# An antibody Fv against an archaeal HicB-like antitoxin

Target, an archaeal HicB-like antitoxin domain-containing protein: MNIEMENQLSCNVSIITEKIDDKLVYLARCEELGISDFGDTIEEALKHLKTSLNLLIKYDSSKAEPLKKMQPLFTTRLFL

Starting Fv: VH: QVQLRESGPGLVKPSQTLSLTCTVSGDSNRESFRDLNWIRQRPGRGLEWIGYIIHDGTTIYNPSLRSRIAISLETAKNQLSLRLSSVSAADTAIYYCARDRKKRHGGFLIRFAAFWGQGTLVTVSS VL: DIQMTQSPSSLSASVGDRVTITCRASHNVVYGLNWYQQKPGKAPKLLIYAASTLKSGVPSRFSGSGSRTDFTLTISSLQPEDFAAYYCQQGLSDPTTFGQGTRLEIK

In silico complex, binder last:
Amino acid sequence: MNIEMENQLSCNVSIITEKIDDKLVYLARCEELGISDFGDTIEEALKHLKTSLNLLIKYDSSKAEPLKKMQPLFTTRLFL
Amino acid sequence: QVQLRESGPGLVKPSQTLSLTCTVSGDSNRESFRDLNWIRQRPGRGLEWIGYIIHDGTTIYNPSLRSRIAISLETAKNQLSLRLSSVSAADTAIYYCARDRKKRHGGFLIRFAAFWGQGTLVTVSS
Amino acid sequence: DIQMTQSPSSLSASVGDRVTITCRASHNVVYGLNWYQQKPGKAPKLLIYAASTLKSGVPSRFSGSGSRTDFTLTISSLQPEDFAAYYCQQGLSDPTTFGQGTRLEIK
């Protein structure tokens, strides 16, 4: 059981393929803050984005506020 | 060399839909359609970002205009389109298309408009 | 949205002067600040991205500095072709936003 006082932060992430510096990568975008990062794999892109988000919040703690939402969100792709 | 060229109607009546196209030309690299933006400049005002689209059709719009914007990509014709509905005199502007580049700097991914079209003036007047 | 505020809104200067234009972000944009030059009747041109990196072909008299919320564009020795409008833009987070512009005029 998580204690509400710990203020776990989360964001919704969209992932696409993109070309950056002539290399195809996975671009991960934090929907709440509109910042992105990339990696050669989805896991790497998410790791980089998480690092960027944590650093941004360290520099500007007000950026954490949109990330305090605990609403469930589920999206999926339905193949026909 | 990537080149961007906007075209549009020049004059649109109030309450109608403004429709613009941006033609992408230059090197035959299909990647030239990545990270395309619409940006406008209203008389006596600065630059305002409208939205962008990536090659898979994903769009991000300026929240202030979102309800009136549709951006689409026709890759077979090398064209980016902008439709802005329910226009008024406040939508009179020079409309630019621009292509972004992205670079990681200081631990962050930073976006900038590296290539710009010449712009096309759209006047909304009765 | 991150508001970008430029100062001054207009400026008169002479050829050879050192010119400084500032841009302030309402929130920390780290190094995500770009500068554009726009001459009358022309599209904007990128000068500087990521606060201080000159685009290829931009004269070395242009320089950018700053981080987080406060940024400066400096022209070390003004030339006749530098009389234009200058815009900053934050490119860290969507929606990307521009300053209102600084018009640089010949005295």

The site spans a set of strands carrying I16, E18, I20, R29, D37 and F38, their adjoining loops, and a helical face carrying S52, L55, L56 and Y59. Antibody residues are marked HC (heavy chain) or LC (light chain) and numbered sequentially along each chain; unmarked residues belong to the target.

All structures and binding outcomes here come from a model, and none has been measured. Each mutant is built on and compared with the current lead, initially the starting Fv.

## HC CDR3 between strands and helix

HC L109 nestles against I20, S36, D37 and F38, while HC N29 has no steady contact. What happens with HC L109->Y and HC N29->L?

Result: The mutant is predicted to destabilize the complex greatly, and no reliable bound structure emerges. Tyrosine may be too bulky or polar for the leucine's place, though the changes cannot be separated.

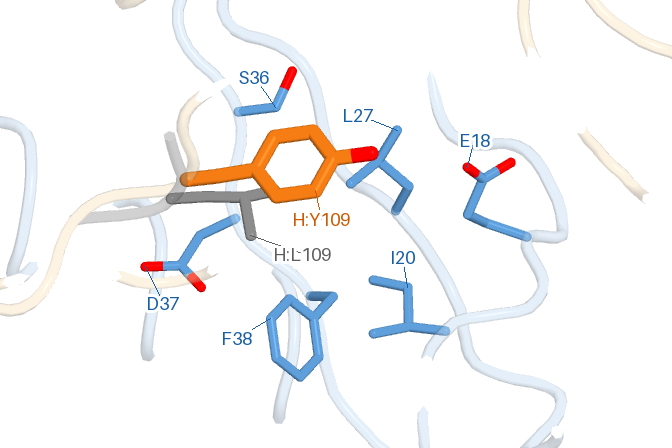
HC L109->Y near target I20, S36, D37 and F38, with the old side chain gray, the new one orange and target residues blue. The close-ups each come from a single predicted structure, whose polar contacts are dashed; the discussion ignores those that don't recur across predictions.

HC F108 lies against S52, L55, L56 and Y59, and HC R34 against E18 and K19. How does HC F108->I fare with HC R34->S?

Result: Affinity is expected to fall. The isoleucine only grazes S52 and L55, and the serine only brushes E18. Shorter side chains probably leave surface uncovered, especially on the hydrophobic helix.

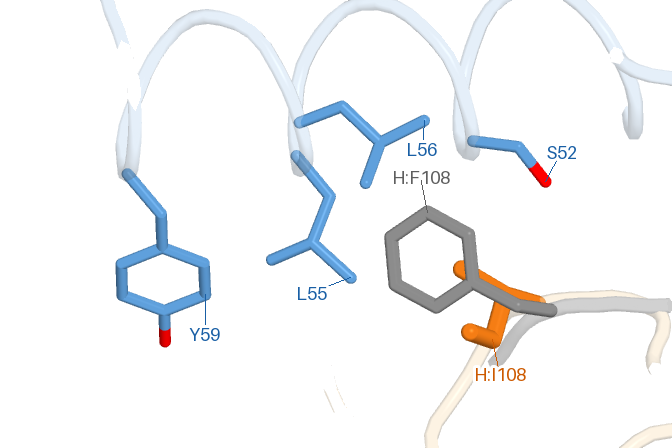
HC F108->I beside target S52, L55, L56 and Y59.

Can HC L109->F replace the leucine by I20 and F38, alongside HC Y52->R at a residue that just reaches R29?

Result: This pair is predicted to destabilize the complex. The phenylalanine adds L27 but loses D37, and the arginine finds no steady partner. HC H55 and HC K102 gain packing, but HC R101 loses its salt bridge to D21, perhaps because the loop shifts.

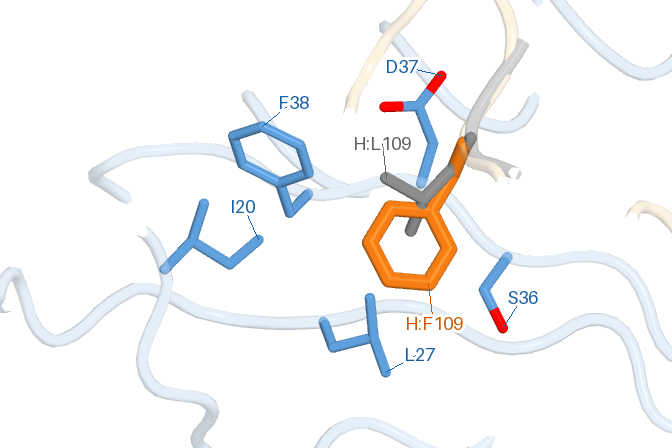
HC L109->F among target I20, L27, S36, D37 and F38.

HC G107 hydrogen-bonds to S52 through its backbone. What if HC G107->A accompanies HC L109->F on the strands?

Result: A large drop in affinity is expected, and the model cannot place the antibody with confidence. Since HC L109->F still docked in the previous mutant, suspicion falls on the alanine. Glycine permits close approaches and backbone angles that even a methyl group can hinder.

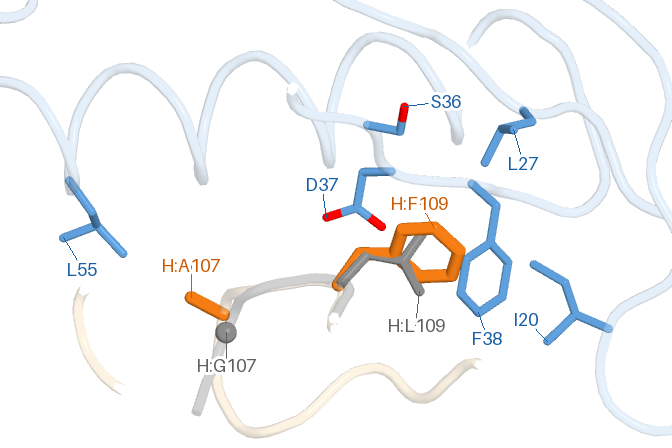
HC G107->A and HC L109->F near target I20, F38 and L55.

Does HC G107->V, at the same contact with S52, behave differently when paired with HC L109->F?

Result: It too is predicted to destabilize the complex severely, leaving no dependable binding geometry. Both replacements fit the idea that this turn has no room for a side chain.

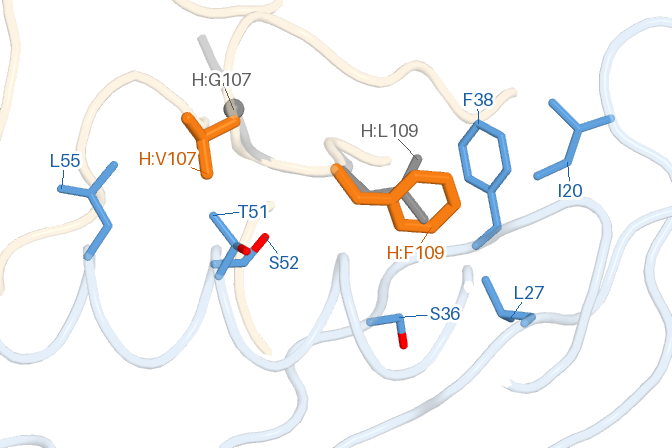
HC G107->V and HC L109->F near target F38, T51, S52 and L55.

## The rim and the CDR3 loops

LC S93 lightly touches L33, G34 and I35. What does LC S93->T do together with HC R34->S, at the contact with E18 and K19?

Result: Expected affinity is essentially unchanged, so the current lead stays. The threonine keeps the same light contacts, the serine skims E18, and HC F108 and LC L92 gain packing on I35. The arginine seems dispensable, which points to HC F108->I as the earlier cost.

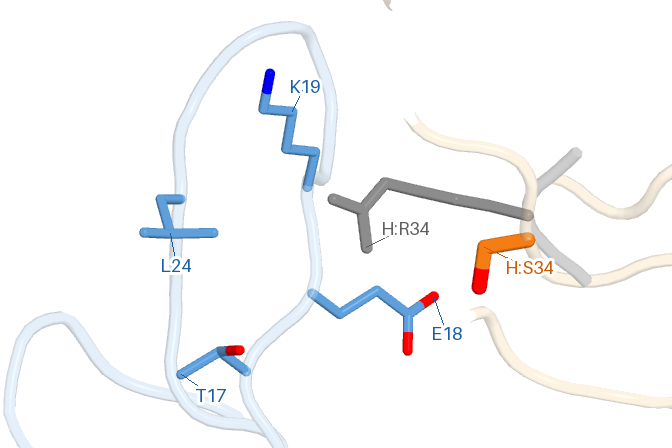
HC R34->S beside target E18 and K19.

LC D94 rests on R29, forms a salt bridge with it and makes a backbone hydrogen bond to G34. What follows from LC D94->Y plus HC L109->V, at the contact with I20 and F38?

Result: The changes are expected to reduce affinity sharply, and the docking becomes uncertain. Tyrosine cannot supply the negative charge, and valine may be too short to fill the leucine's space; either could be responsible.

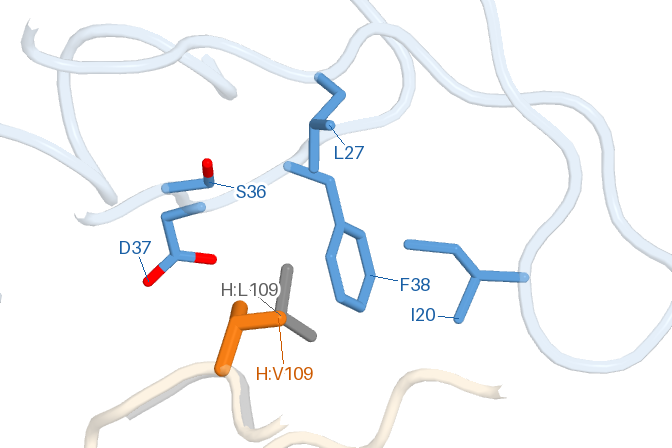
HC L109->V near target I20, S36, D37 and F38.

HC R104 forms a salt bridge with D37, leans on F38, and hydrogen-bonds to H48 and the F38 backbone. How does HC R104->Y fare with LC S93->I, at the light contact near I35?

Result: Strong destabilization is predicted, with no credible bound arrangement. Arginine offers a charge and several hydrogen-bond donors that tyrosine cannot match. That is a plausible cause, although the isoleucine may contribute.

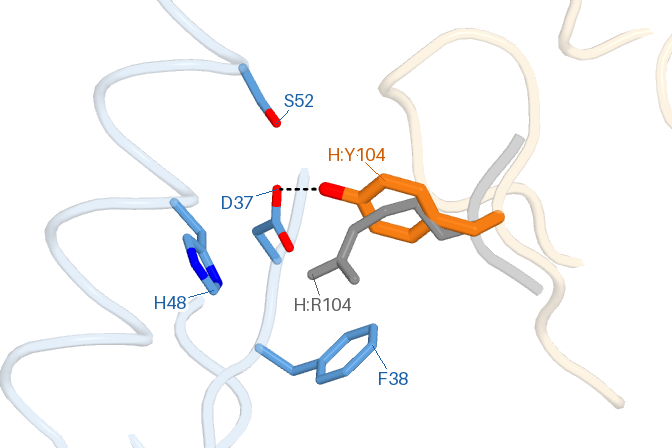
HC R104->Y near target D37, F38, H48 and S52.

HC I60 packs against R29. What happens when HC I60->T joins HC R34->A, at the contact with E18 and K19?

Result: The complex is predicted to be about as stable as before, and the current lead is kept. The alanine has no lasting contact and the threonine scarcely reaches R29, suggesting that neither original side chain contributes much.

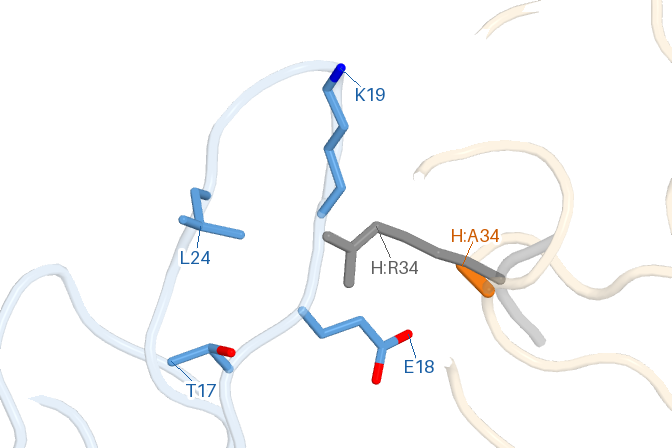
HC R34->A beside target E18 and K19.

HC K102 forms a salt bridge with E18. What is the effect of HC K102->N with LC S93->T, next to L33, G34 and I35?

Result: The mutant is expected to reduce affinity. The asparagine has no steady partner, and the threonine brushes only L33 and G34. HC F33 gains contacts, but HC R34 leaves K19 and the HC R101 bridge to D21 disappears. Because LC S93->T was tolerated earlier, the asparagine is the likelier cause.

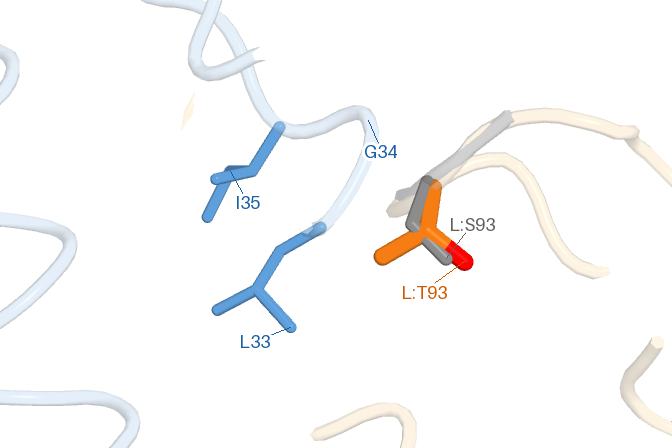
LC S93->T beside target L33, G34 and I35.

HC K103 only just reaches D21, while HC F108 covers the helix from S52 to Y59. What about HC K103->L with HC F108->Q?

Result: These changes are predicted to destabilize the complex markedly, and no trustworthy structure results. A polar amide probably suits L55 and L56 poorly, though the lysine's role is not isolated.

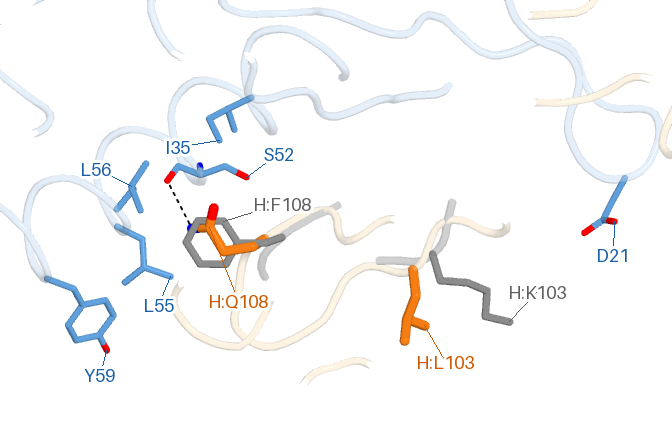
HC F108->Q and HC K103->L near target D21, L55, L56 and Y59.

How does HC F108->I, on that same helical patch, combine with LC S93->T at the light contact with L33, G34 and I35?

Result: Expected affinity falls steeply, and the antibody has no well-defined placement. Losing the aromatic ring is the likely problem, but the contacts do not explain why this pairing fares worse than the earlier isoleucine mutant.

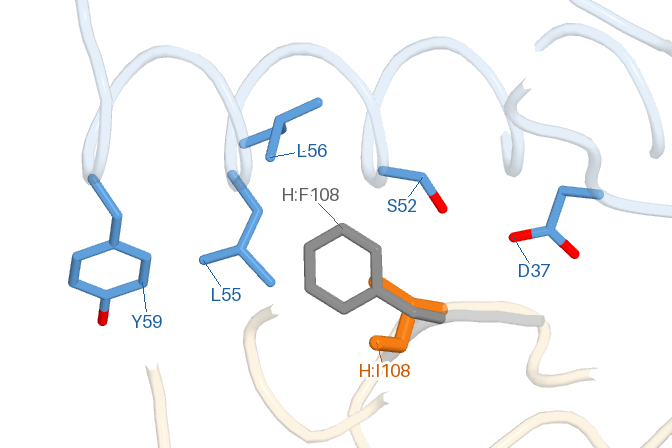
HC F108->I near target S52, L55, L56 and Y59.

## The HC loops across the site

HC R34 lies on E18 and K19, and HC I60 on R29. What do HC R34->Y and HC I60->R bring?

Result: The pair is predicted to stabilize the complex and becomes the current lead, so both changes carry forward. The tyrosine keeps E18 and K19 and adds L24. The arginine hydrogen-bonds to S14 and forms a salt bridge with E31, while still lying against the like-charged R29. Broader packing and new polar contacts may both help.

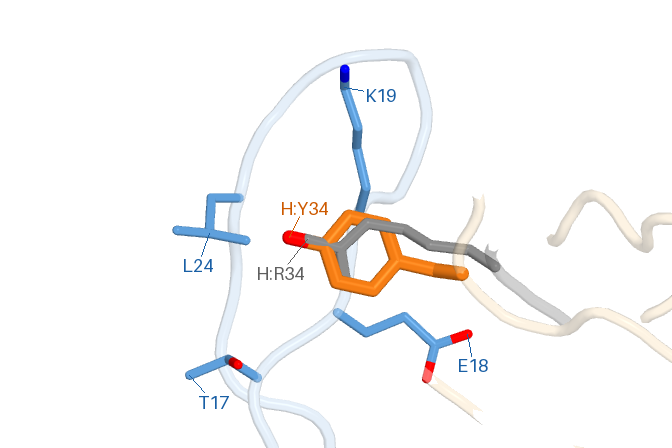
HC R34->Y beside target E18, K19 and L24.

LC N28 rests against D60, and HC F108 against S52, L55, L56 and Y59. What comes of LC N28->G with HC F108->Y?

Result: A large loss of affinity is expected. The tyrosine keeps S52 and L55 and hydrogen-bonds to the L56 backbone, while the glycine backbone bonds to D60. However, Y59 loses both this ring and LC V30, and HC F33 takes over E18 and K19 from HC Y34. The hydroxyl or the more flexible glycine may shift the fit.

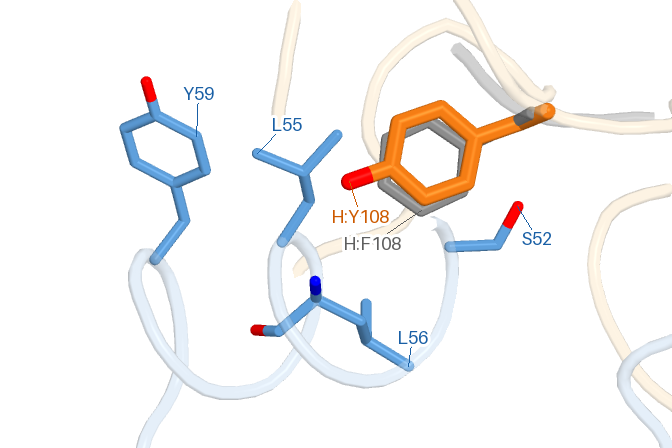
HC F108->Y beside target S52, L55, L56 and Y59.

In the current lead, HC L109 touches S36, D37 and F38, and HC F108 still covers the helix. How do HC F108->W and HC L109->H fare together?

Result: Severe destabilization is predicted, without a convincing bound structure. Tryptophan may overfill its place, and histidine may be too polar beside F38.

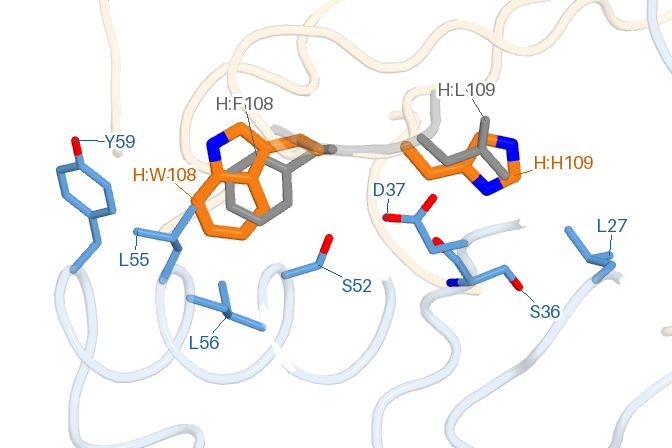
HC F108->W and HC L109->H near target S36, D37, L55 and Y59.

HC D35 sits close to E18, another negative charge. What happens when HC D35->H is paired with HC F108->I on the helix?

Result: The mutant is expected to reduce affinity. The histidine hydrogen-bonds to E18, and HC R104 and LC L92 gain packing, but the isoleucine again only skims S52 and L55. Lost helix coverage probably outweighs any relief of repulsion.

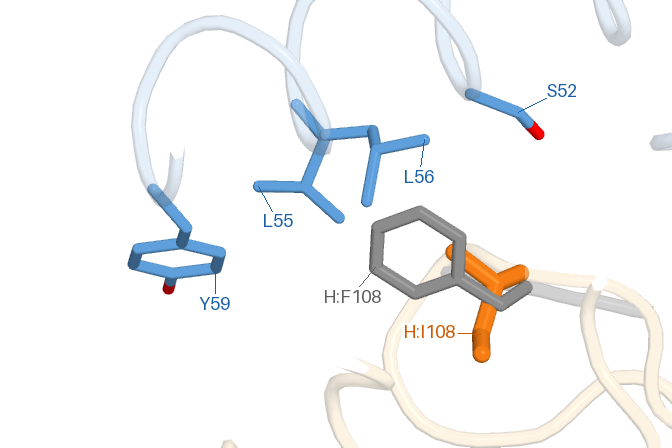
HC F108->I beside target S52, L55, L56 and Y59.

HC T58 grazes R77, while HC K102 pairs with E18 and now also lies against I20 and L27. What follows from HC T58->Y and HC K102->L?

Result: The changes are expected to enhance affinity, and both pass into the current lead. The tyrosine packs against I16, the leucine keeps I20, and LC N28 gains a backbone hydrogen bond to K63. Hydrophobic contact apparently compensates for lost salt bridges to E18 and, from HC K103, to D21, as well as slightly reduced packing by HC F108 and HC L109. Neither change can take the credit alone.

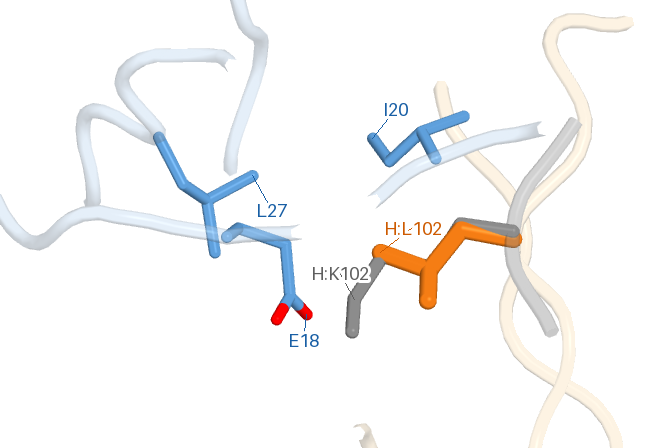
HC K102->L near target E18, I20 and L27.

HC R30 forms a salt bridge with D22, and HC D56 hydrogen-bonds to T17. What is the effect of HC R30->S with HC D56->S?

Result: The pair is predicted to destabilize the complex, so the current lead stands. HC S30 has no steady contact and HC S56 only brushes I16 and T17. HC L109 regains D37, but HC R104 loses its packing on F38. Serine is probably too short to preserve these polar links.

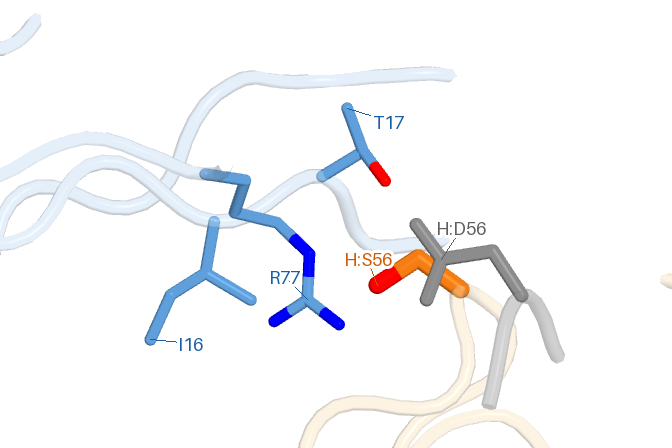
HC D56->S near target I16, T17 and R77.

## What the target asks of a binder

The best design carries HC R34->Y, HC T58->Y, HC I60->R and HC K102->L. It has a confidently modelled interface and is predicted to stabilize the complex greatly relative to the start.

Final Fv: VH: QVQLRESGPGLVKPSQTLSLTCTVSGDSNRESFYDLNWIRQRPGRGLEWIGYIIHDGYTRYNPSLRSRIAISLETAKNQLSLRLSSVSAADTAIYYCARDRLKRHGGFLIRFAAFWGQGTLVTVSS VL: DIQMTQSPSSLSASVGDRVTITCRASHNVVYGLNWYQQKPGKAPKLLIYAASTLKSGVPSRFSGSGSRTDFTLTISSLQPEDFAAYYCQQGLSDPTTFGQGTRLEIK

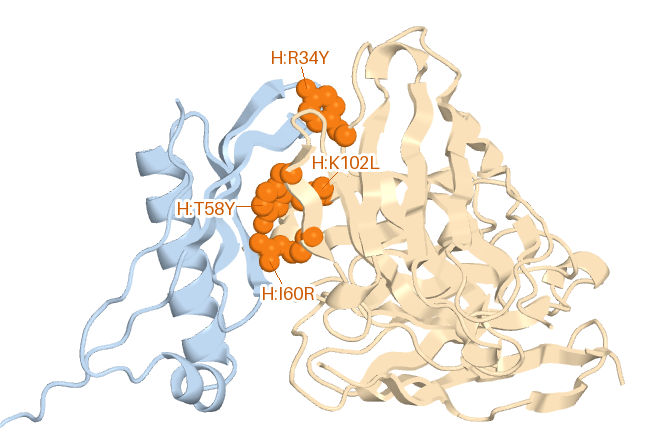
The whole final complex, with the target pale blue, the binder pale orange and side chains that differ from the start as orange spheres.

The predictions favor a closely fitted HC CDR3: phenylalanine at HC 108 against L55, L56 and Y59, leucine at HC 109 against S36 and F38, and glycine at HC 107 beside S52. Every mutant altering these positions fares worse, although each carries two changes.

Around this core, they favor complementary charges: HC R104 with D37, LC D94 with R29, HC R30 with D22 and HC R60 with E31, plus the hydrogen bond from HC D56 to T17. The strands offer room for predicted gains through aromatic or hydrophobic side chains, with HC Y34 reaching L24, HC Y58 on I16 and HC L102 on I20.

On this computed evidence, avoid resizing the core side chains, making them polar, replacing the glycine, or removing a salt bridge without useful packing in return.